The target is a cation efflux system protein from Enterobacteriaceae.

Target sequence: MCRLALPGFIDKVYPLTVGDKVQKGTPLLDLTIPDWVEAQSEYLLLRETGGTATQTEGILERLRLAGMPEADIRRLIATQKIQTRFTLKAPNWMA

Starting antibody Fv, numbered sequentially along each chain: VH: QVQLQQWGAGLLKPSETLSLTCAVYGGSIHDELWSWIRQPPGKGLEWIGEIVSSGITDYNPSLKSRVTISVDTSKNQFSLKLSSVTAADTAVYYCARITSNDDSLNFGNWGQGTLVTVSS VL: DVVMTQSPLSLPVTPGEPASISCRSSQSLLDDEGKNNLDWYLQKPGQSPQLLIYLASNRLSGVPDRFSGSGSGTDFTLKISRVEAEDVGVYYCMQSLEEPPTFGQGTKVEIK

Structure prediction before any mutation:
Amino acid sequence: MCRLALPGFIDKVYPLTVGDKVQKGTPLLDLTIPDWVEAQSEYLLLRETGGTATQTEGILERLRLAGMPEADIRRLIATQKIQTRFTLKAPNWMA
Amino acid sequence: QVQLQQWGAGLLKPSETLSLTCAVYGGSIHDELWSWIRQPPGKGLEWIGEIVSSGITDYNPSLKSRVTISVDTSKNQFSLKLSSVTAADTAVYYCARITSNDDSLNFGNWGQGTLVTVSS
Amino acid sequence: DVVMTQSPLSLPVTPGEPASISCRSSQSLLDDEGKNNLDWYLQKPGQSPQLLIYLASNRLSGVPDRFSGSGSGTDFTLKISRVEAEDVGVYYCMQSLEEPPTFGQGTKVEIK
Repeated sequence: MCRLALPGFIDKVYPLTVGDKVQKGTPLLDLTIPDWVEAQSEYLLLRETGGTATQTEGILERLRLAGMPEADIRRLIATQKIQTRFTLKAPNWMA
Repeated sequence: QVQLQQWGAGLLKPSETLSLTCAVYGGSIHDELWSWIRQPPGKGLEWIGEIVSSGITDYNPSLKSRVTISVDTSKNQFSLKLSSVTAADTAVYYCARITSNDDSLNFGNWGQGTLVTVSS
Repeated sequence: DVVMTQSPLSLPVTPGEPASISCRSSQSLLDDEGKNNLDWYLQKPGQSPQLLIYLASNRLSGVPDRFSGSGSGTDFTLKISRVEAEDVGVYYCMQSLEEPPTFGQGTKVEIK
């Protein structure tokens, strides 16, 4: 099982049947990472209250460095909704 | 209301670099996703890629080796460069703002389009 | 890439009559939340595309209720209950479930 680089919770482990091939993108785990949730909340608050580009971009960089995937960061920006669960999916080397 | 105005050279020779600029009016370029989409003659629309103002990009794998999308936040503009063009790159090019409706991402605001023709 | 196939490619209509456009995807567009990631766009003559329908069946604000979307999985339909002159143009379906997002080849609706 993967170890979390930050404090977090495993919410769900996806079952795999004996003999299954693991394709790229197969869900493995659902995670909650409180530091990601907190930073997203901070980002959205600053965005709502007129924070500077430097302030909002700084929080997004913190999320990137903390390991939040760039696709999820783009989705946060576009939807303006906190993503509380992250599905860890199979990388190419597991396929 | 957000409005997009685009410009750039419309006639290129093979091997040149396509360069287009899109200006954002009625809103800030910050904290939004911006995209380029093209429409070759007689074909459907093709997504080229997207950028957020912080510089995070994502490109269509079919074009990734030749595409650069950039933001100039001081001018409230973003741009497309497509290197090593051929006749296959002849198309109408659109800039667009990515919008969200019920957590789906869509192309909600579009520029006026720029026809780019690559001569033979 | 997910292939989007529209039919018909050309649709001449009489004003006031219904019109129906089909869109089929090469794979299911249902996501984990049960949403169909299928949009419809209209490109009127001389204009840029505009969003009409998102998530298969939801009209964007300001789109007349004569437009309706339906379908699930791989088969989707856009219907115009009574075609008006302003409805002419090219209609595109687009999938946004898989990257890259991909469009159908378009259906040209015109008055006959």

All structures and binding effects described here are computed predictions, and none is an experimental measurement.

What happens when heavy-chain Ile56Asp is paired with light-chain Glu99Asp? Predicted affinity is about unchanged, and the starting design remains the current lead. Heavy-chain Ile56, in CDR-H2, lies against the target's Glu70 and Arg74. Aspartate forms a salt bridge with the arginine but brings its negative charge close to the glutamate, so gain and cost may cancel. In CDR-L3, the shorter light-chain Asp99 loses a faint contact with target Arg74.

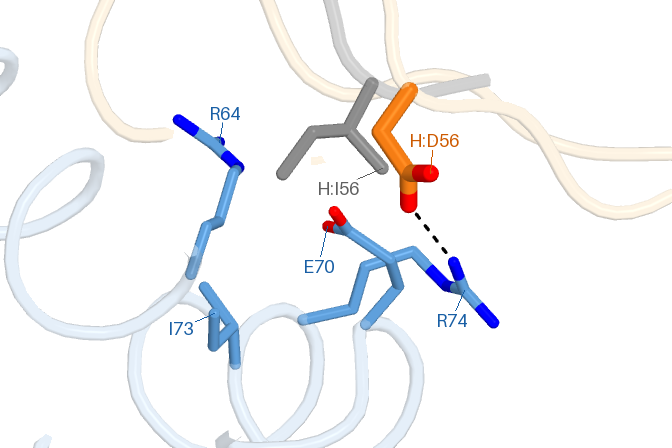
Heavy-chain Ile56Asp near target Glu70 and Arg74, with the old side chain gray, the new one orange and target residues blue. These views use one predicted model apiece and draw its polar contacts as dashes; the discussion ignores those that don't recur across predictions.

How does heavy-chain Ser53Gln fare together with Leu105Asp? The pair is expected to reduce affinity sharply. Heavy-chain Ser53 only grazes target Glu57, while Leu105, in CDR-H3, rests on target Ala78. The variant has no reliable modelled pose, so its contacts are unknown. Placing a charge against a nonpolar methyl group could be costly, though the longer glutamine may also contribute.

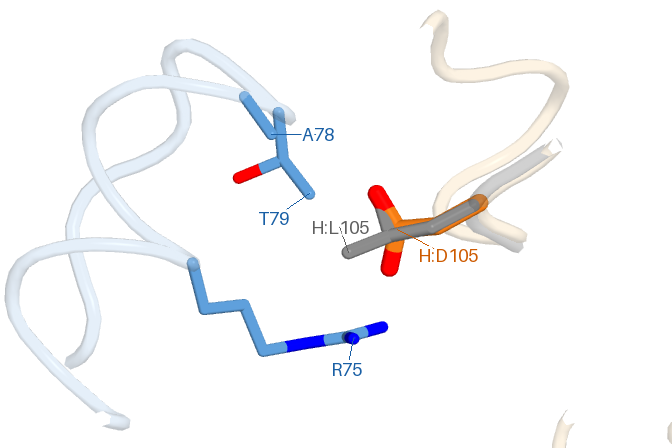
Heavy-chain Leu105Asp, overlaid on the earlier design's pose, with target Arg75, Ala78 and Thr79.

What about heavy-chain Leu33Tyr with Asp103Asn? Predicted affinity decreases greatly, and no dependable pose emerges. Heavy-chain Leu33, in CDR-H1, sits against Arg74, Ile77 and Ala78 on a target helix, where a tyrosine ring may not fit. Heavy-chain Asp103 forms a salt bridge with target Lys81, which neutral asparagine cannot do. This trial cannot separate the two effects.

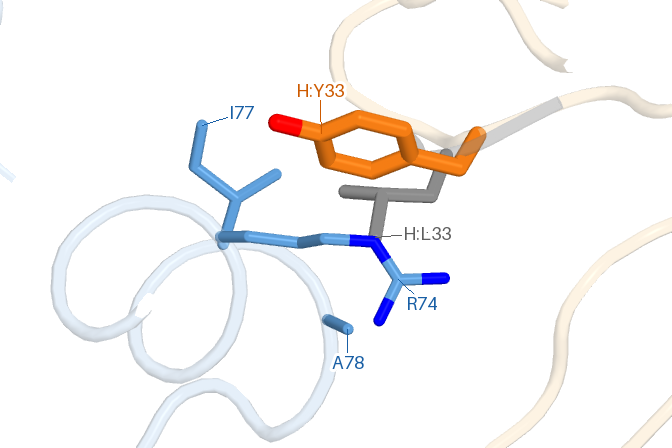
Heavy-chain Leu33Tyr beside target Arg74, Ile77 and Ala78.

And if heavy-chain Leu33Tyr comes with Ser54Ala instead? This too is predicted to diminish binding severely, with the pose again uncertain. Heavy-chain Ser54 lies against target Glu57, and alanine removes its hydroxyl. Since tyrosine is common to both trials, crowding at the helix becomes the stronger suspicion, although it is not tested alone.

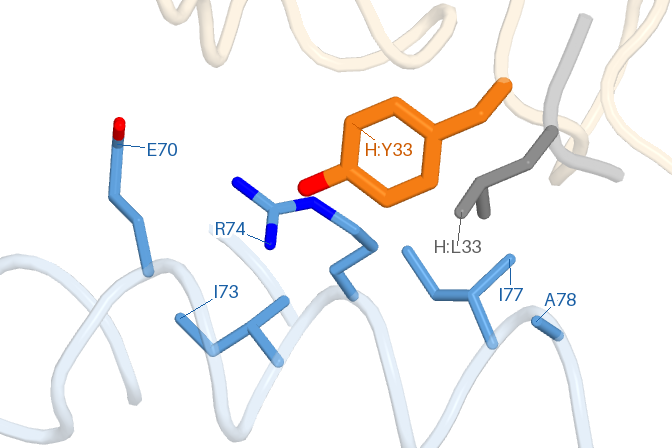
Heavy-chain Leu33Tyr with target Glu70, Ile73, Arg74, Ile77 and Ala78.

What follows from heavy-chain Glu32Tyr and Asp58Asn? Together they are expected to hurt, though less than the last pair. In the current lead, heavy-chain Glu32 makes a salt bridge with target Arg47, and Asp58 makes one with target Arg74. Both changes remove a negative charge, but without a trustworthy pose we cannot tell whether that causes the decline.

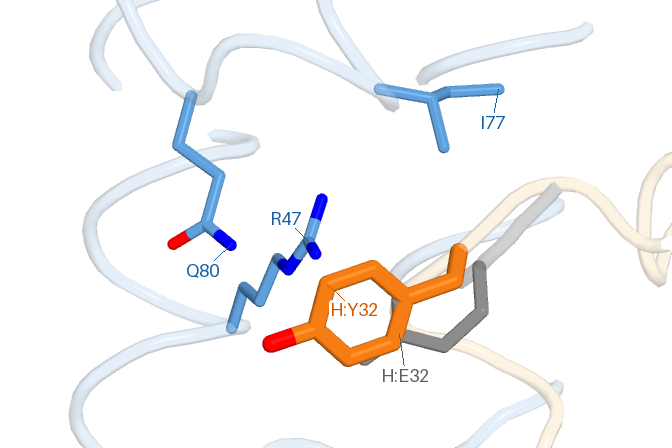
Heavy-chain Glu32Tyr near target Arg47, Ile77 and Gln80.

Suppose heavy-chain Glu32Tyr is combined with Leu33Phe? Predicted affinity decreases steeply, and the antibody finds no convincing placement. Phenylalanine lacks tyrosine's hydroxyl but keeps its rigid ring. The result fits the idea that the spot against target Arg74, Ile77 and Ala78 suits leucine's shape better, though the neighboring change clouds the comparison.

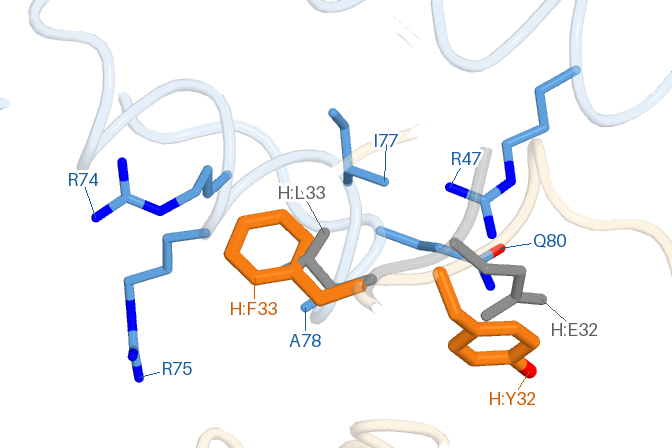
Heavy-chain Leu33Phe and Glu32Tyr, overlaid on the earlier design's pose, with target Arg47, Arg74, Ile77 and Ala78.

Where do heavy-chain Ser53Phe and Ser100Asp take us? They are expected to reduce affinity heavily. Heavy-chain Ser53 is at the edge of target Glu57, and Ser100, in CDR-H3, nestles against target Thr79. A bulky ring might crowd the first site, or a charge might sit poorly at the second. The modelled pose is too uncertain to decide.

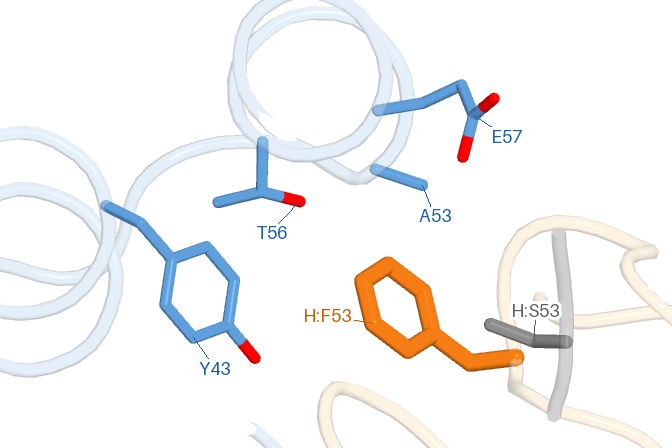
Heavy-chain Ser53Phe near target Tyr43, Ala53, Thr56 and Glu57.

What comes of heavy-chain Leu105Ile with light-chain Glu33Asp? The pair is predicted to boost binding, and this variant becomes the current lead. Where leucine rested on target Ala78, isoleucine, which branches closer to the backbone, only brushes Arg75, Ala78 and Thr79. Light-chain residue 33, in CDR-L1, has no consistent contact before or after, and heavy-chain Leu33 loses its contact with target Ile77. These contacts do not explain the gain.

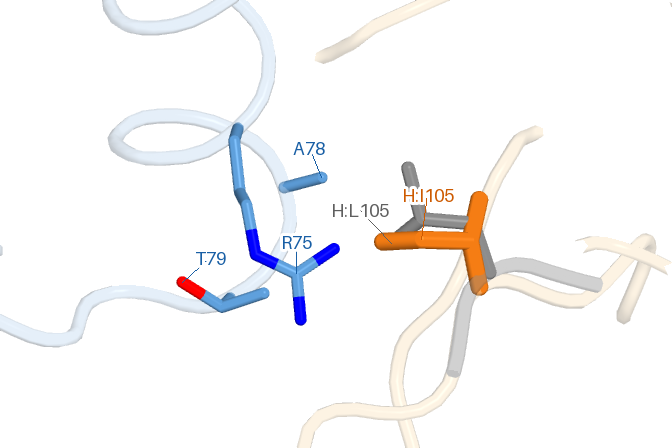
Heavy-chain Leu105Ile beside target Arg75, Ala78 and Thr79.

How do heavy-chain Glu32Ser and light-chain Glu99Ser perform? Predicted affinity decreases markedly. In the current lead these glutamates form salt bridges with target Arg47 and Arg74, respectively, and neither serine replaces that interaction. The antibody shifts and picks up other contacts, but heavy-chain His30 leaves target Ala53 and Asp31 loses its hydrogen bond to target Tyr43. Removing both charges together may unsettle the pose.

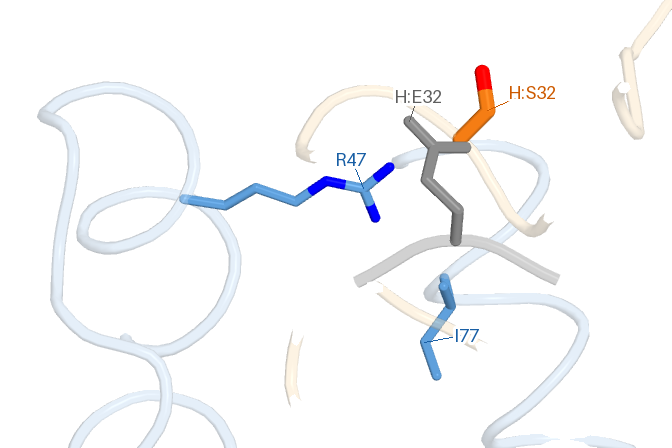
Heavy-chain Glu32Ser near target Arg47 and Ile77.

What do heavy-chain Glu50Tyr and Ile56Leu do? They are expected to hurt badly, and the pose becomes unreliable. Heavy-chain Glu50 lies along target Arg74 and forms a salt bridge with it, while Ile56 covers target Glu70 and Arg74. Swapping the acid for a large neutral ring seems the likelier cause, but leucine's different branching could matter too.

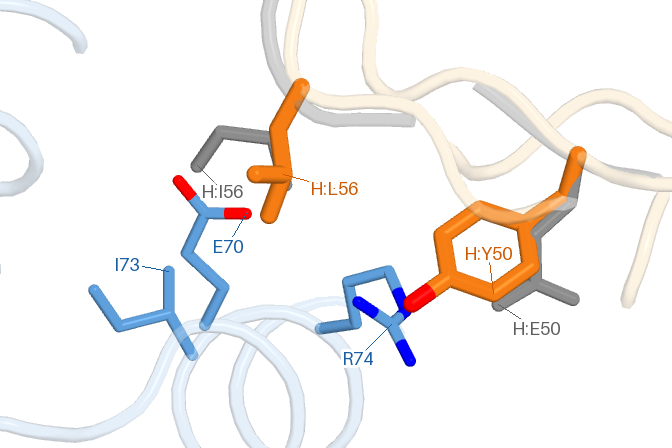
Heavy-chain Ile56Leu and Glu50Tyr, overlaid on the earlier design's pose, with target Glu70, Ile73 and Arg74.

What if the changes are heavy-chain Asp31Asn and Asp103Ser? They are expected to enhance affinity, and both pass into the current lead. Heavy-chain Asn31 keeps the aspartate's hydrogen bonds to target Tyr43 and Thr56 and its backbone hydrogen bond with Arg47. Ser103 retains the backbone hydrogen bond with target Arg75 but gives up the salt bridge to Lys81. Neutral groups generally cost less to strip of water than charged ones, which may account for the gain, though neither change can be credited alone.

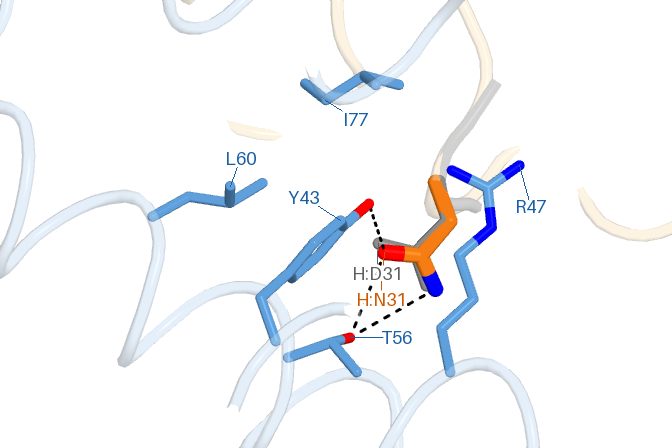
Heavy-chain Asp31Asn with target Tyr43, Arg47 and Thr56.

How does the design respond to heavy-chain Leu33Met with Ser100Asp? Predicted affinity decreases drastically, and no credible pose is found. Heavy-chain Leu33 here contacts target Arg74 and Ala78, and Ser100 contacts target Thr79. Methionine is flexible and close to leucine in size, so ring bulk cannot explain this result. Either leucine's branched shape matters, or the aspartate, now seen in a second large decline, is poorly tolerated.

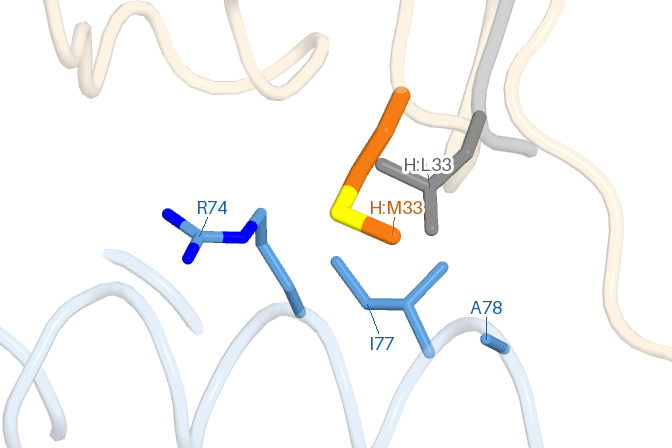
Heavy-chain Leu33Met beside target Arg74, Ile77 and Ala78.

Now, what of heavy-chain Thr57Arg with Ile105Phe? The combination is predicted to diminish binding greatly. Heavy-chain Arg57, like the threonine, only skims target Glu70 and Arg74. Phe105 presses more fully on target Arg75 and Ala78 than isoleucine does, while heavy-chain Ser103 trades its backbone hydrogen bond with Arg75 for a hydrogen bond to target Lys81. The ring may displace the loop, or the added positive charge may be unwelcome near the target's arginines.

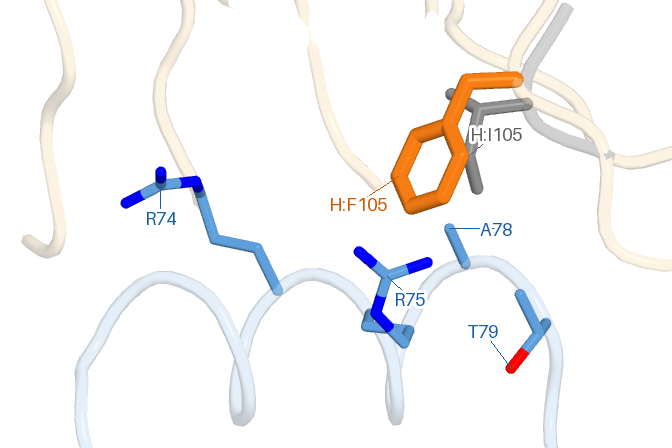
Heavy-chain Ile105Phe with target Arg74, Arg75, Ala78 and Thr79.

What is the effect of heavy-chain His30Leu and Ser53Asn? Predicted binding holds about level, so the current lead stays. Heavy-chain Leu30 still rests on target Ala53 but cannot make histidine's hydrogen bond to Glu57. Asn53 preserves the hydrogen bond that serine makes to that glutamate in the current lead, suggesting that a compact polar group is enough here.

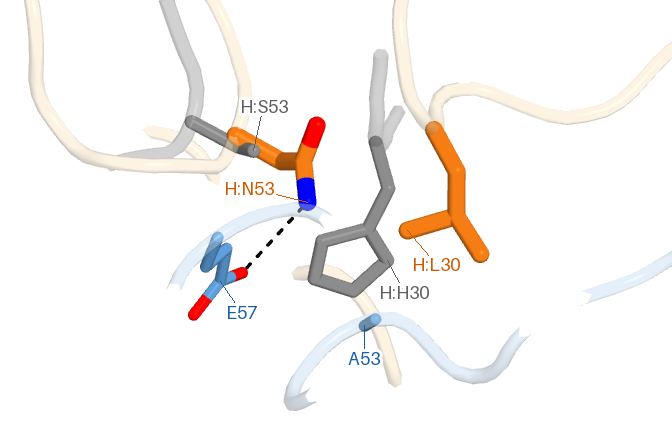
Heavy-chain His30Leu and Ser53Asn beside target Ala53 and Glu57.

What happens with heavy-chain Glu32Tyr and Asp58Gly? Predicted affinity increases, and this design takes over as the current lead. By now heavy-chain Glu32 only grazes target Arg47 and Ile77, as does the tyrosine, while Gly58 gives up the salt bridge with target Arg74. Elsewhere, heavy-chain Leu33 regains target Ile77, Ile98 meets Ala78, and Ser100 hydrogen-bonds to the backbone of Thr79, although Asn31 packs less against Tyr43 and Ser103 loses its bond with Arg75. A closer seat on the helix may outweigh those losses. Tyr32's earlier declines came with different partners and a different lead, so its effect may depend on context.

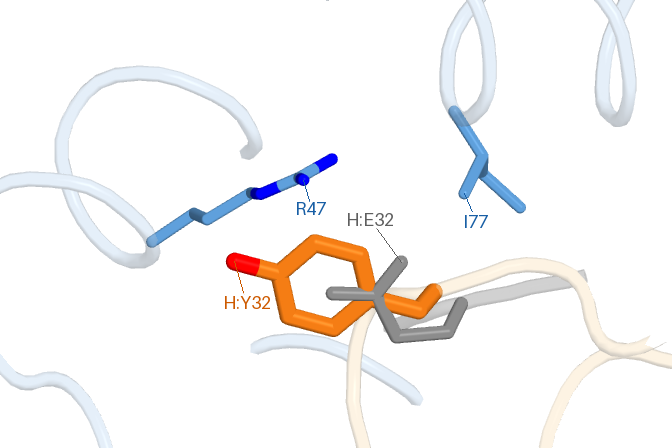
Heavy-chain Glu32Tyr near target Arg47 and Ile77.

And heavy-chain Ser103Asp with Ile105Leu, which restore the starting residues? They are expected to reduce affinity substantially. Heavy-chain Asp103 recovers its salt bridge with target Lys81 and backbone hydrogen bond with Arg75. However, Leu105 reaches only target Ala78, where isoleucine now also covers Thr79. The contacts of heavy-chain Asn31 with target Thr56 and Ile98 with Ala78 disappear, as does Ser100's hydrogen bond to Thr79. The loop's overall fit apparently matters more than the salt bridge.

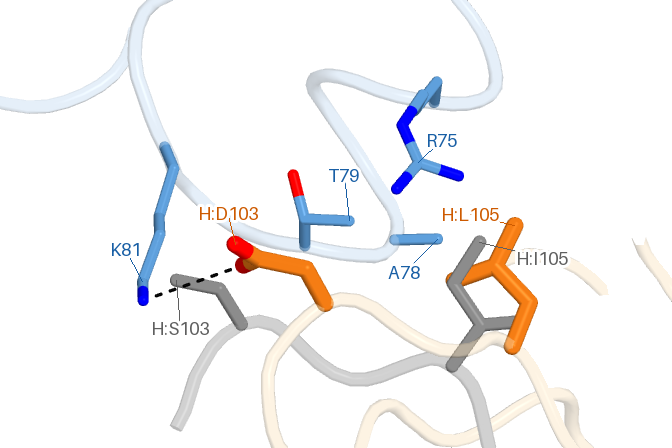
Heavy-chain Ser103Asp and Ile105Leu with target Arg75, Ala78, Thr79 and Lys81.

What results from heavy-chain Ser53Glu and Ser54Asp? They are predicted to diminish binding strongly. Heavy-chain Glu53 gains a hydrogen bond to target Thr56, but replaces serine's bond to Glu57 with a nearby like charge. Asp54 makes a backbone hydrogen bond with Glu57, which serine simply lay against. Heavy-chain His30 and Asn31 lose hydrogen bonds to target Glu57 and Tyr43, respectively. Repulsion around the target glutamate is a plausible cause.

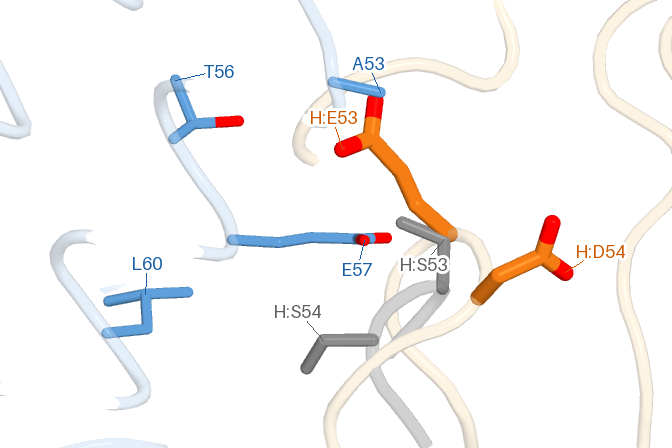
Heavy-chain Ser53Glu and Ser54Asp with target Ala53, Thr56, Glu57 and Leu60.

The best design overall carries heavy-chain Asp31Asn, Glu32Tyr, Asp58Gly, Asp103Ser and Leu105Ile, plus light-chain Glu33Asp. Its predicted binding is far better than the starting design's, and its modelled interface is moderately confident.

Final sequence: VH: QVQLQQWGAGLLKPSETLSLTCAVYGGSIHNYLWSWIRQPPGKGLEWIGEIVSSGITGYNPSLKSRVTISVDTSKNQFSLKLSSVTAADTAVYYCARITSNDSSINFGNWGQGTLVTVSS VL: DVVMTQSPLSLPVTPGEPASISCRSSQSLLDDDGKNNLDWYLQKPGQSPQLLIYLASNRLSGVPDRFSGSGSGTDFTLKISRVEAEDVGVYYCMQSLEEPPTFGQGTKVEIK

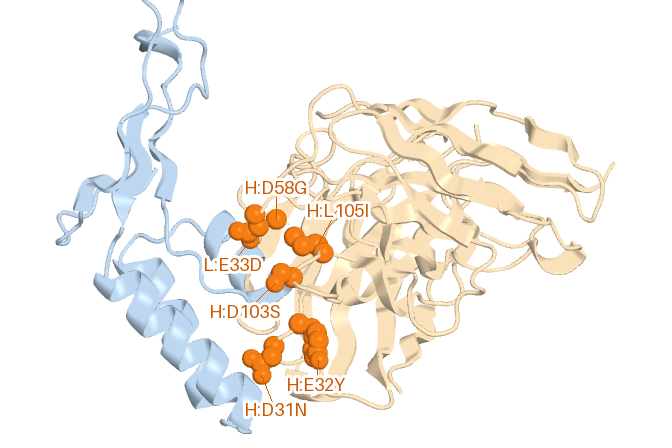
The final complex, with the target pale blue, the antibody pale orange and side chains that differ from the start as orange spheres.

So what does this target want from a binder? The predictions favor a close, aliphatic fit along the target stretch from Glu70 to Thr79, supplied by heavy-chain Leu33, Val52, Ile56, Ile98 and Ile105, with a small Ser100 hydrogen-bonding to the target backbone. They favor neutral hydrogen-bonding groups toward target Tyr43, Thr56 and Glu57, as with heavy-chain Asn31 and Ser53. Acids are favored at selected sites: heavy-chain Glu50 and light-chain Glu99 pair with target Arg74, while light-chain Asp32 and Asp33 reach target Arg85 and Lys81, respectively. Yet the salt bridges from heavy-chain positions 58 and 103 appear dispensable.

Because changes come in pairs, warnings about single positions remain inferences. The predictions argue against replacing heavy-chain Leu33 or Glu50, putting a ring or charge at heavy-chain 105, placing aspartate at heavy-chain 100, and bringing long, bulky or acidic side chains to heavy-chain 53, beside the target's Glu57.